The target was a four-helix bundle copper-binding protein from the Terrabacteria group.

Target sequence: MSVTAKMLATRPVAVGQADREALVSCLDQVLECAQACTVCADACLAEEQVAELRRCIRTDLNCADVCHATARVLSRFTGEDADLVRDVLETCATVCLACGAECERHASMHEHCAVCAEACRNCADACQALLATLA

Starting nanobody sequence: QVKLEESGGGLVQAGRSLRLSCAASEHLSHYLIIGWFRQAPGKERESVAVIDTVRNRTSYADSVKGRFTISRDNAKKTLYLQMNSLKPEDTAVYYCAAGFPDDEEYDSWGQGTQVTVSS

Structure prediction before any mutation:
Amino acid sequence: MSVTAKMLATRPVAVGQADREALVSCLDQVLECAQACTVCADACLAEEQVAELRRCIRTDLNCADVCHATARVLSRFTGEDADLVRDVLETCATVCLACGAECERHASMHEHCAVCAEACRNCADACQALLATLA
Amino acid sequence: QVKLEESGGGLVQAGRSLRLSCAASEHLSHYLIIGWFRQAPGKERESVAVIDTVRNRTSYADSVKGRFTISRDNAKKTLYLQMNSLKPEDTAVYYCAAGFPDDEEYDSWGQGTQVTVSS
């Protein structure tokens, strides 16, 4: 059981068991994606072909920022304000899909972009899975 | 890149129905927008029906609203277009597409399937 799962299970106000599993998975994936995008943006800056990676860098940085904010909002989610959380998740999933696609365009040339693209897809999947529980 | 393959086109009388299918090589939910487009002879390609995969919301061209229904089966990686009350004006090559539209470009397109509606 991850630290995320233990923290959400032991706090005084909690969501139900099934929703908690989706929430834990989403939190873990969002944080992993934020880190992957942060590293990938910096790795892109170190490439000799950096001029061709400017859009990838910007997209990575935007995705990292949105994922960090999303992680903080989700860490406070107890079932209240579900409409607001839905909007945050929809935005995060959209940004992750766009970042994953941009990173994929460079994946054959730069392995860090391939790794980041996978992290972004996994994050978007987790956001969409959590969204399905809020309906 | 996802590979998309359309099927189900053909010749049909006006007023009848036809169902198009689009088989995808990857999960459709990995693309922000998936949908159906068409191009009639001498015209530009136009959007017919699209799904926002994150919000699970559909939108339709005014000319097909109420007659066409887009749907998907994520487990089968398949996108559908149910076309009812067909009109001669619906005659076109129909394409499925997936991607992250920046203005008017999609990342992946199918080869197209001809739909011909006779009077």

No binder described here was made or assayed; all structures and binding effects were computed.

## Candidate 1: R55→H

R55→H was predicted to render the binder far less potent than the parent sequence. In CDR2, binder R55 had rested against target E90, formed a salt bridge with it and hydrogen-bonded to target T94. Histidine, shorter and mostly uncharged, yielded no reliable model of the complex.

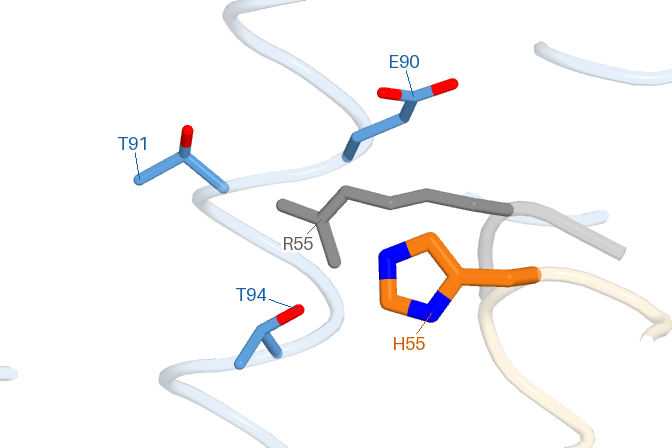
Binder R55→H beside target E90, T91 and T94, with the old side chain gray, the new one orange and target residues blue. Only one of the repeated predictions is pictured each time, with dashes for its possible hydrogen bonds; the discussion ignores those that don't recur across predictions.

## Candidate 2: R55→Q

Swapped into the parent sequence, R55→Q severely impaired modelled binding. Glutamine can donate hydrogen bonds, but the binder could no longer be placed with confidence. Polarity alone was apparently insufficient near target E90 and T94.

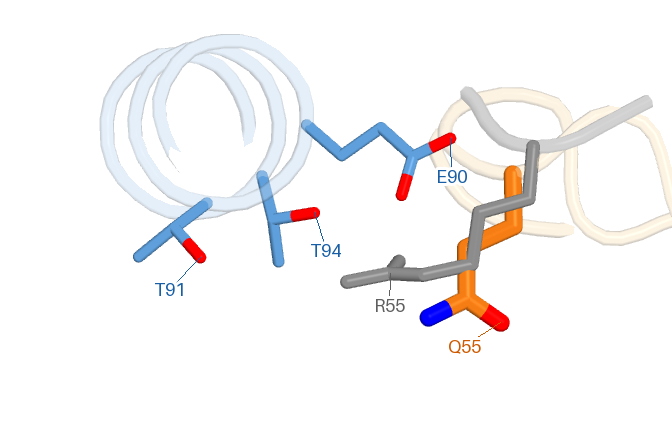
The R55→Q variant laid onto the parent pose, near target E90, T91 and T94.

## Candidate 3: H30→Q/T53→S/F100→Y

For H30→Q/T53→S/F100→Y, the prediction was a large loss of affinity. Binder H30 had contacted target R121 and hydrogen-bonded to D125, binder T53 had grazed target L97 and Q128, and binder F100 had covered target L97 and A101. No dependable pose remained. An added hydroxyl may suit that nonpolar patch poorly, but the three effects could not be separated.

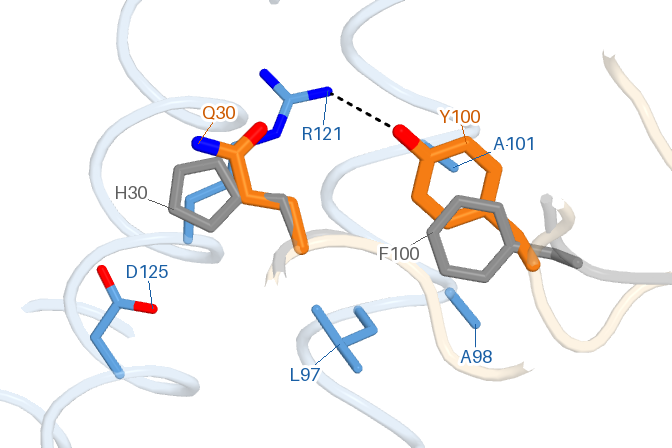
Binder F100→Y and H30→Q with target L97, A98, A101, R121 and D125.

## Candidate 4: R55→L

The R55→L variant showed much poorer predicted binding and no well-defined complex. Leucine offers hydrocarbon for packing but cannot reproduce arginine's polar bonds to target E90 and T94, which may explain the loss.

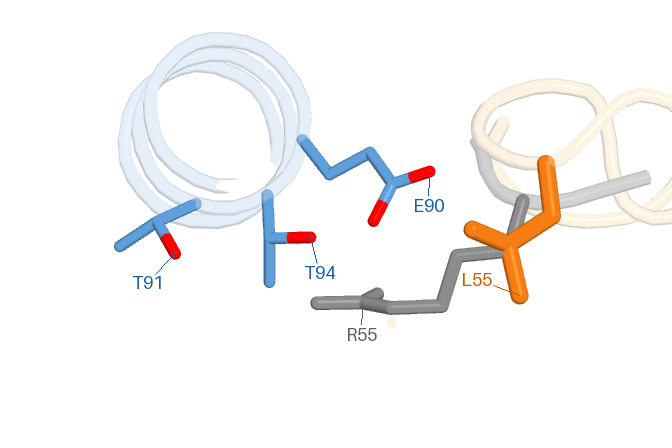
Binder R55→L next to target E90, T91 and T94.

## Candidate 5: R55→F

R55→F was expected to leave the binder far less potent than the parent sequence. The binding mode was again unresolved, suggesting that a large, flat side chain could not stand in for arginine's guanidinium group at target E90 and T94.

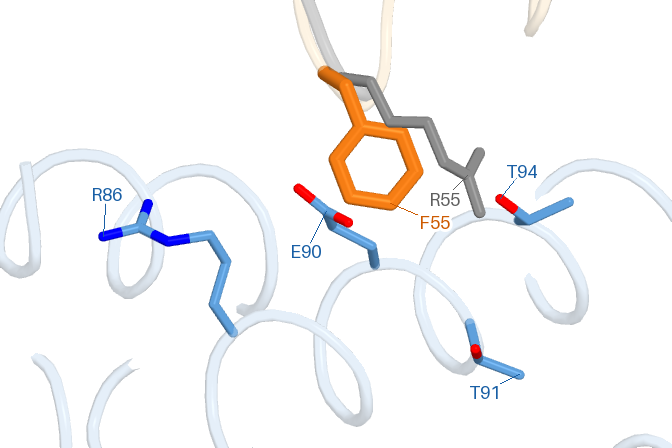
The R55→F variant superposed on the parent pose, with target R86, E90, T91 and T94.

## Candidate 6: L32→V

Introduced into the parent sequence, L32→V boosted computed binding. In CDR1, leucine had lain against target T94, whereas valine met both T94 and L97, and binder P101 also gained contact with T94. The smaller, β-branched side chain may have let the loops settle closer to the helix. The substitution was carried forward.

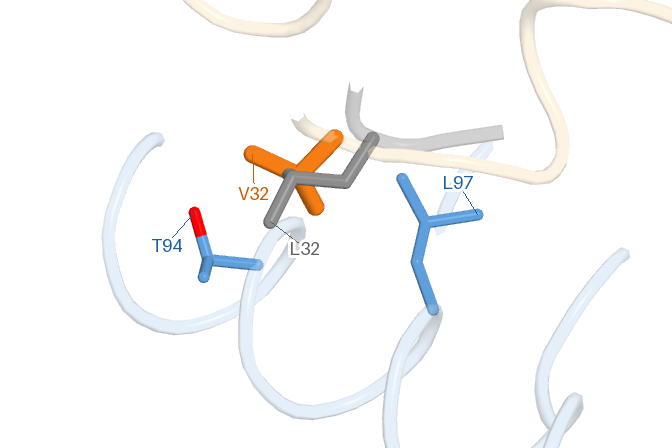
Binder L32→V with target T94 and L97.

## Candidate 7: S29→R/H30→F/D107→A

The modelling of S29→R/H30→F/D107→A pointed to a gain in affinity. In CDR1, S29 had only brushed target L97, while R29 formed a salt bridge with target D125, and F30 kept histidine's packing against target R121. In CDR3, A107 gave up the salt bridge to target R105, but neighbouring binder Y106 now lay against target R55 and R105, with a backbone hydrogen bond to the latter. No single substitution could be credited, and all three entered the parent sequence.

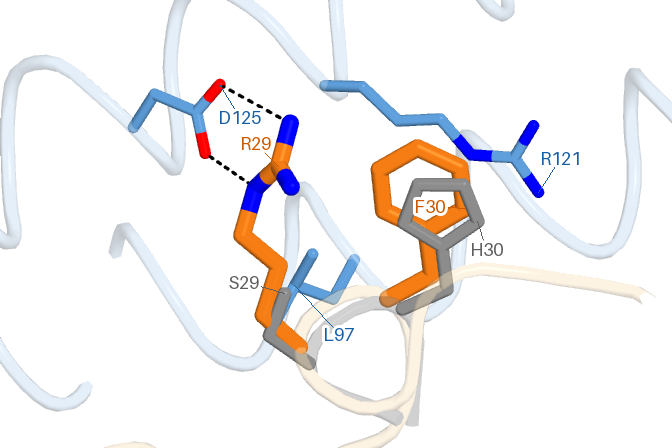
Binder H30→F and S29→R with target L97, R121 and D125.

## Candidate 8: D103→P

The D103→P variant showed essentially unchanged predicted binding and was not retained. Proline removed the salt bridge from CDR3 to target R55 and made no lasting contact of its own. That ion pair probably contributed little, as is common where water competes for the charges.

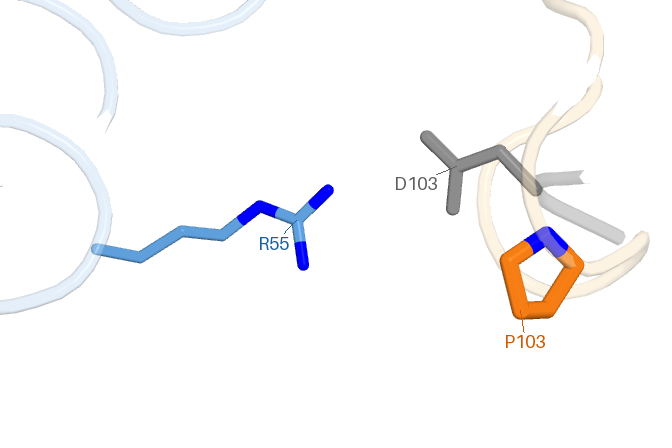
Binder D103→P near target R55.

## Candidate 9: F30→Y

F30→Y was predicted to leave the binder about as potent as the parent sequence. Either ring rested against target R121, and the hydroxyl added no steady interaction. Phenylalanine was kept.

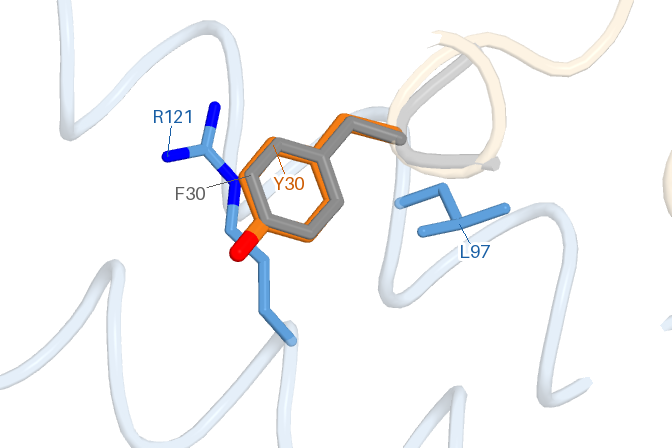
Binder F30→Y beside target L97 and R121.

## Candidate 10: D52→H/G99→F/D103→Y

Placed in the parent sequence, D52→H/G99→F/D103→Y sharply impaired modelled binding. Binder D52 and G99 had made no stable target contact; H52 only grazed target T94, and F99 remained unengaged. Binder Y103 packed against target R55, whose salt bridge passed to binder E105.

Elsewhere, target T94 lost its hydrogen bond with binder R55 and its contact with binder P101, and the backbone hydrogen bond between binder Y106 and target R105 disappeared. The added bulk may have displaced the loops, although no one substitution could be blamed.

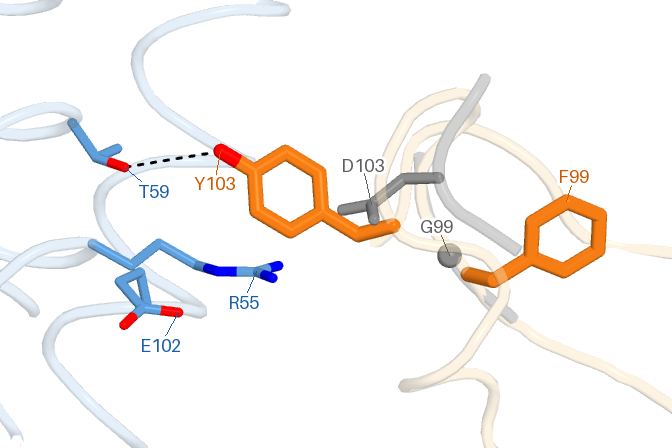
Binder D103→Y and G99→F with target R55, T59 and E102.

## Candidate 11: R55→K/P101→G/D103→E

The computed result for R55→K/P101→G/D103→E was a loss of affinity. Binder K55 still lay against target E90 but, despite its charge, made neither the salt bridge nor the hydrogen bond to target T94. Binder G101 lost proline's contact with T94, E103 did not pair with target R55, and binder Y106 parted from target R105. Lysine seemed an incomplete replacement for arginine, though glycine may also have loosened CDR3.

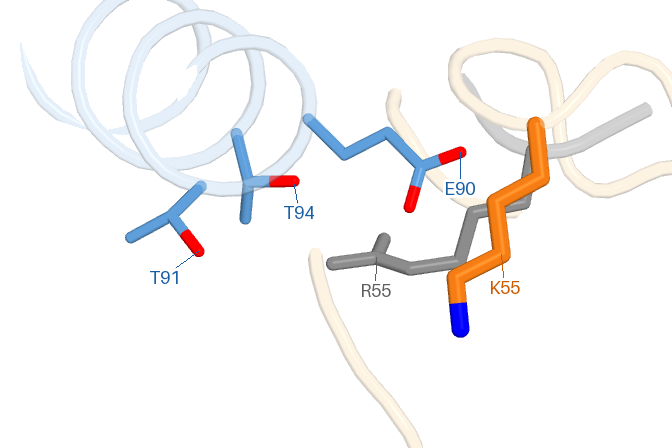
Binder R55→K with target E90, T91 and T94.

## Candidate 12: E105→Y

The E105→Y variant showed about the same predicted binding and was not adopted. Neither side chain at this CDR3 position engaged the target steadily. The backbone hydrogen bond between binder Y106 and target R105 was lost at no evident cost.

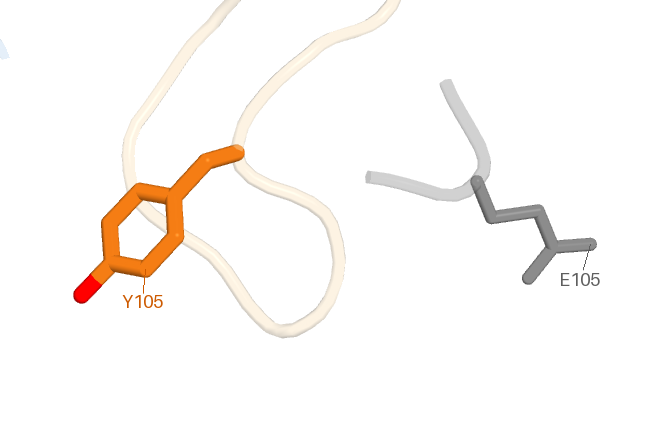
Binder E105→Y, with the parent laid onto the new pose and no target residue close enough to draw.

## Candidate 13: R55→S

R55→S was predicted to make the binder far less potent than the parent sequence. No credible pose emerged, plausibly because serine is too short to reach target E90 and T94. The substitutions already adopted had not relieved the dependence on this position.

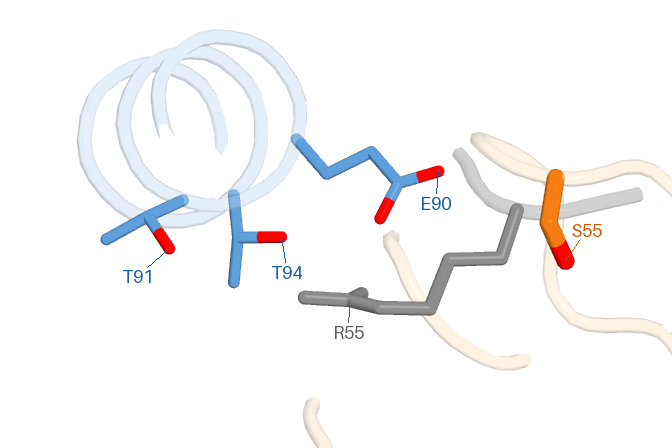
The R55→S variant laid onto the parent pose, beside target E90, T91 and T94.

## Candidate 14: V32→L/F100→Q/Y106→F

Swapped into the parent sequence, V32→L/F100→Q/Y106→F greatly weakened computed binding. The restored leucine only skimmed target T94 and L97. Binder Q100 kept target A101 but lost phenylalanine's contacts with L97 and A98, although binder P101 now reached A98. Binder F106 lost tyrosine's contacts with target R55 and R105. Poorer coverage of the nonpolar patch was a plausible cause, but only position 32 had been compared in isolation.

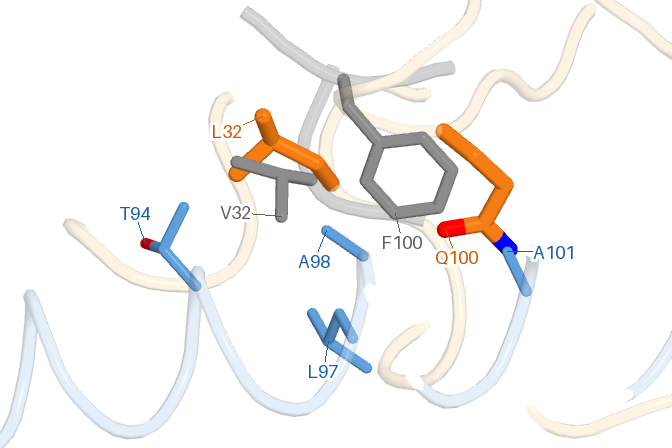
Binder F100→Q and V32→L with target T94, L97, A98 and A101.

## Candidate 15: T53→V

For T53→V, the prediction was a gain in affinity, and the substitution was carried forward. This CDR2 threonine had held no stable target contact, and valine merely brushed target Q128, so local contacts did not explain the gain.

The wider interface shifted, however. Binder R29 exchanged target D125 for salt bridges with E104 and E118 and a backbone hydrogen bond to R121. Binder R55 lost its salt bridge to target E90, and binder P101 left target T94. Replacing a hydroxyl with a methyl group may have acted indirectly by reseating the loops.

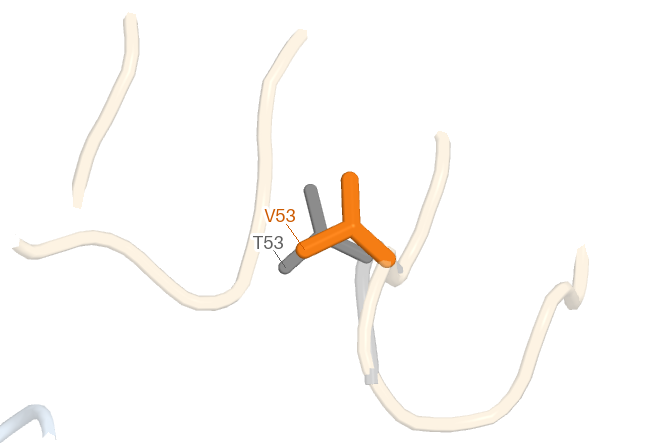
Binder T53→V, with no target residue near enough to be drawn.

## Candidate 16: F30→V

The F30→V variant showed far poorer predicted binding. In the parent sequence, F30 now lay across target L97, G100, A101, E104, A117 and R121, and with valine no reliable complex was obtained. The small glycine and alanine residues probably leave a hollow that an aromatic ring can fill and valine cannot.

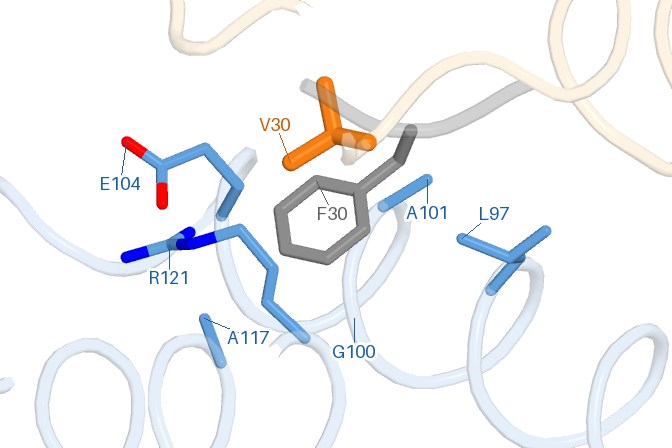
Binder F30→V among target L97, G100, A101, E104, A117 and R121.

## Candidate 17: Y106→A

Y106→A was expected to leave the binder roughly as potent as the parent sequence and was not retained. The tyrosine had hydrogen-bonded to target R55 and E102 and packed against both, as well as A101 and R105. Alanine kept none of this, and binder E105 lost its salt bridges to target R55 and R105. The contacts did not account for the neutral result; this region may contribute little net binding energy.

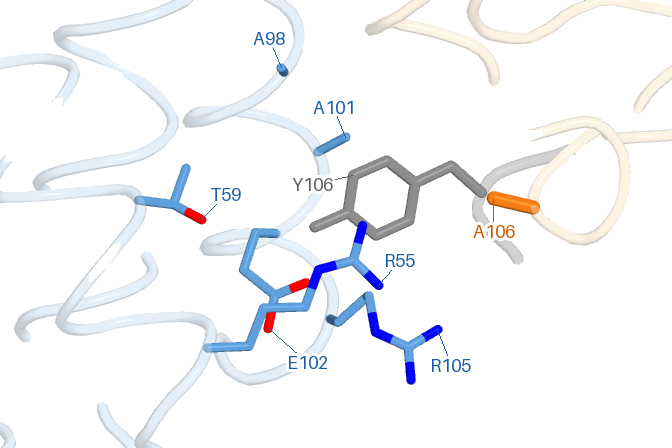
Binder Y106→A with target R55, T59, A98, A101, E102 and R105.

## Final design and target preferences

The best design was candidate 15, which carried S29→R/H30→F/L32→V/T53→V/D107→A and was predicted to bind far better than the starting nanobody.

Final sequence: QVKLEESGGGLVQAGRSLRLSCAASEHLRFYVIIGWFRQAPGKERESVAVIDVVRNRTSYADSVKGRFTISRDNAKKTLYLQMNSLKPEDTAVYYCAAGFPDDEEYASWGQGTQVTVSS

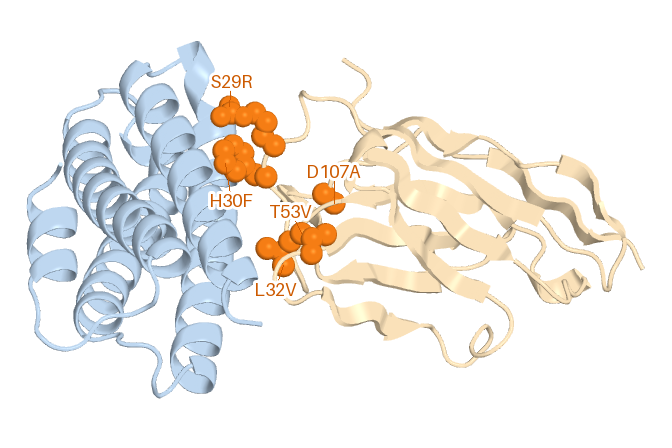
The final complex, with the target pale blue, the binder pale orange and side chains that differ from the start as orange spheres.

The predictions favored nonpolar coverage of the helical surface around target L97 and A101. This called for an aromatic ring at binder position 30, valine rather than leucine at 32 and probably phenylalanine at 100, although that position was never varied alone. In CDR2, they favored valine at 53, next to the unvaried V54 that rested on target E90 and A93. Arginine was strongly preferred at binder position 55, where packing on target E90 and hydrogen bonding to T94 persisted after the salt bridge was gone. Binder R29 complemented target E104 and E118, though its own contribution was not isolated.

Binder positions 103, 105 and 106 each tolerated a substitution, despite their polar contacts in the final model. The predictions argued against replacing binder R55 or shrinking F30 and, less certainly, against making position 100 polar or adding bulk at 52 and 99.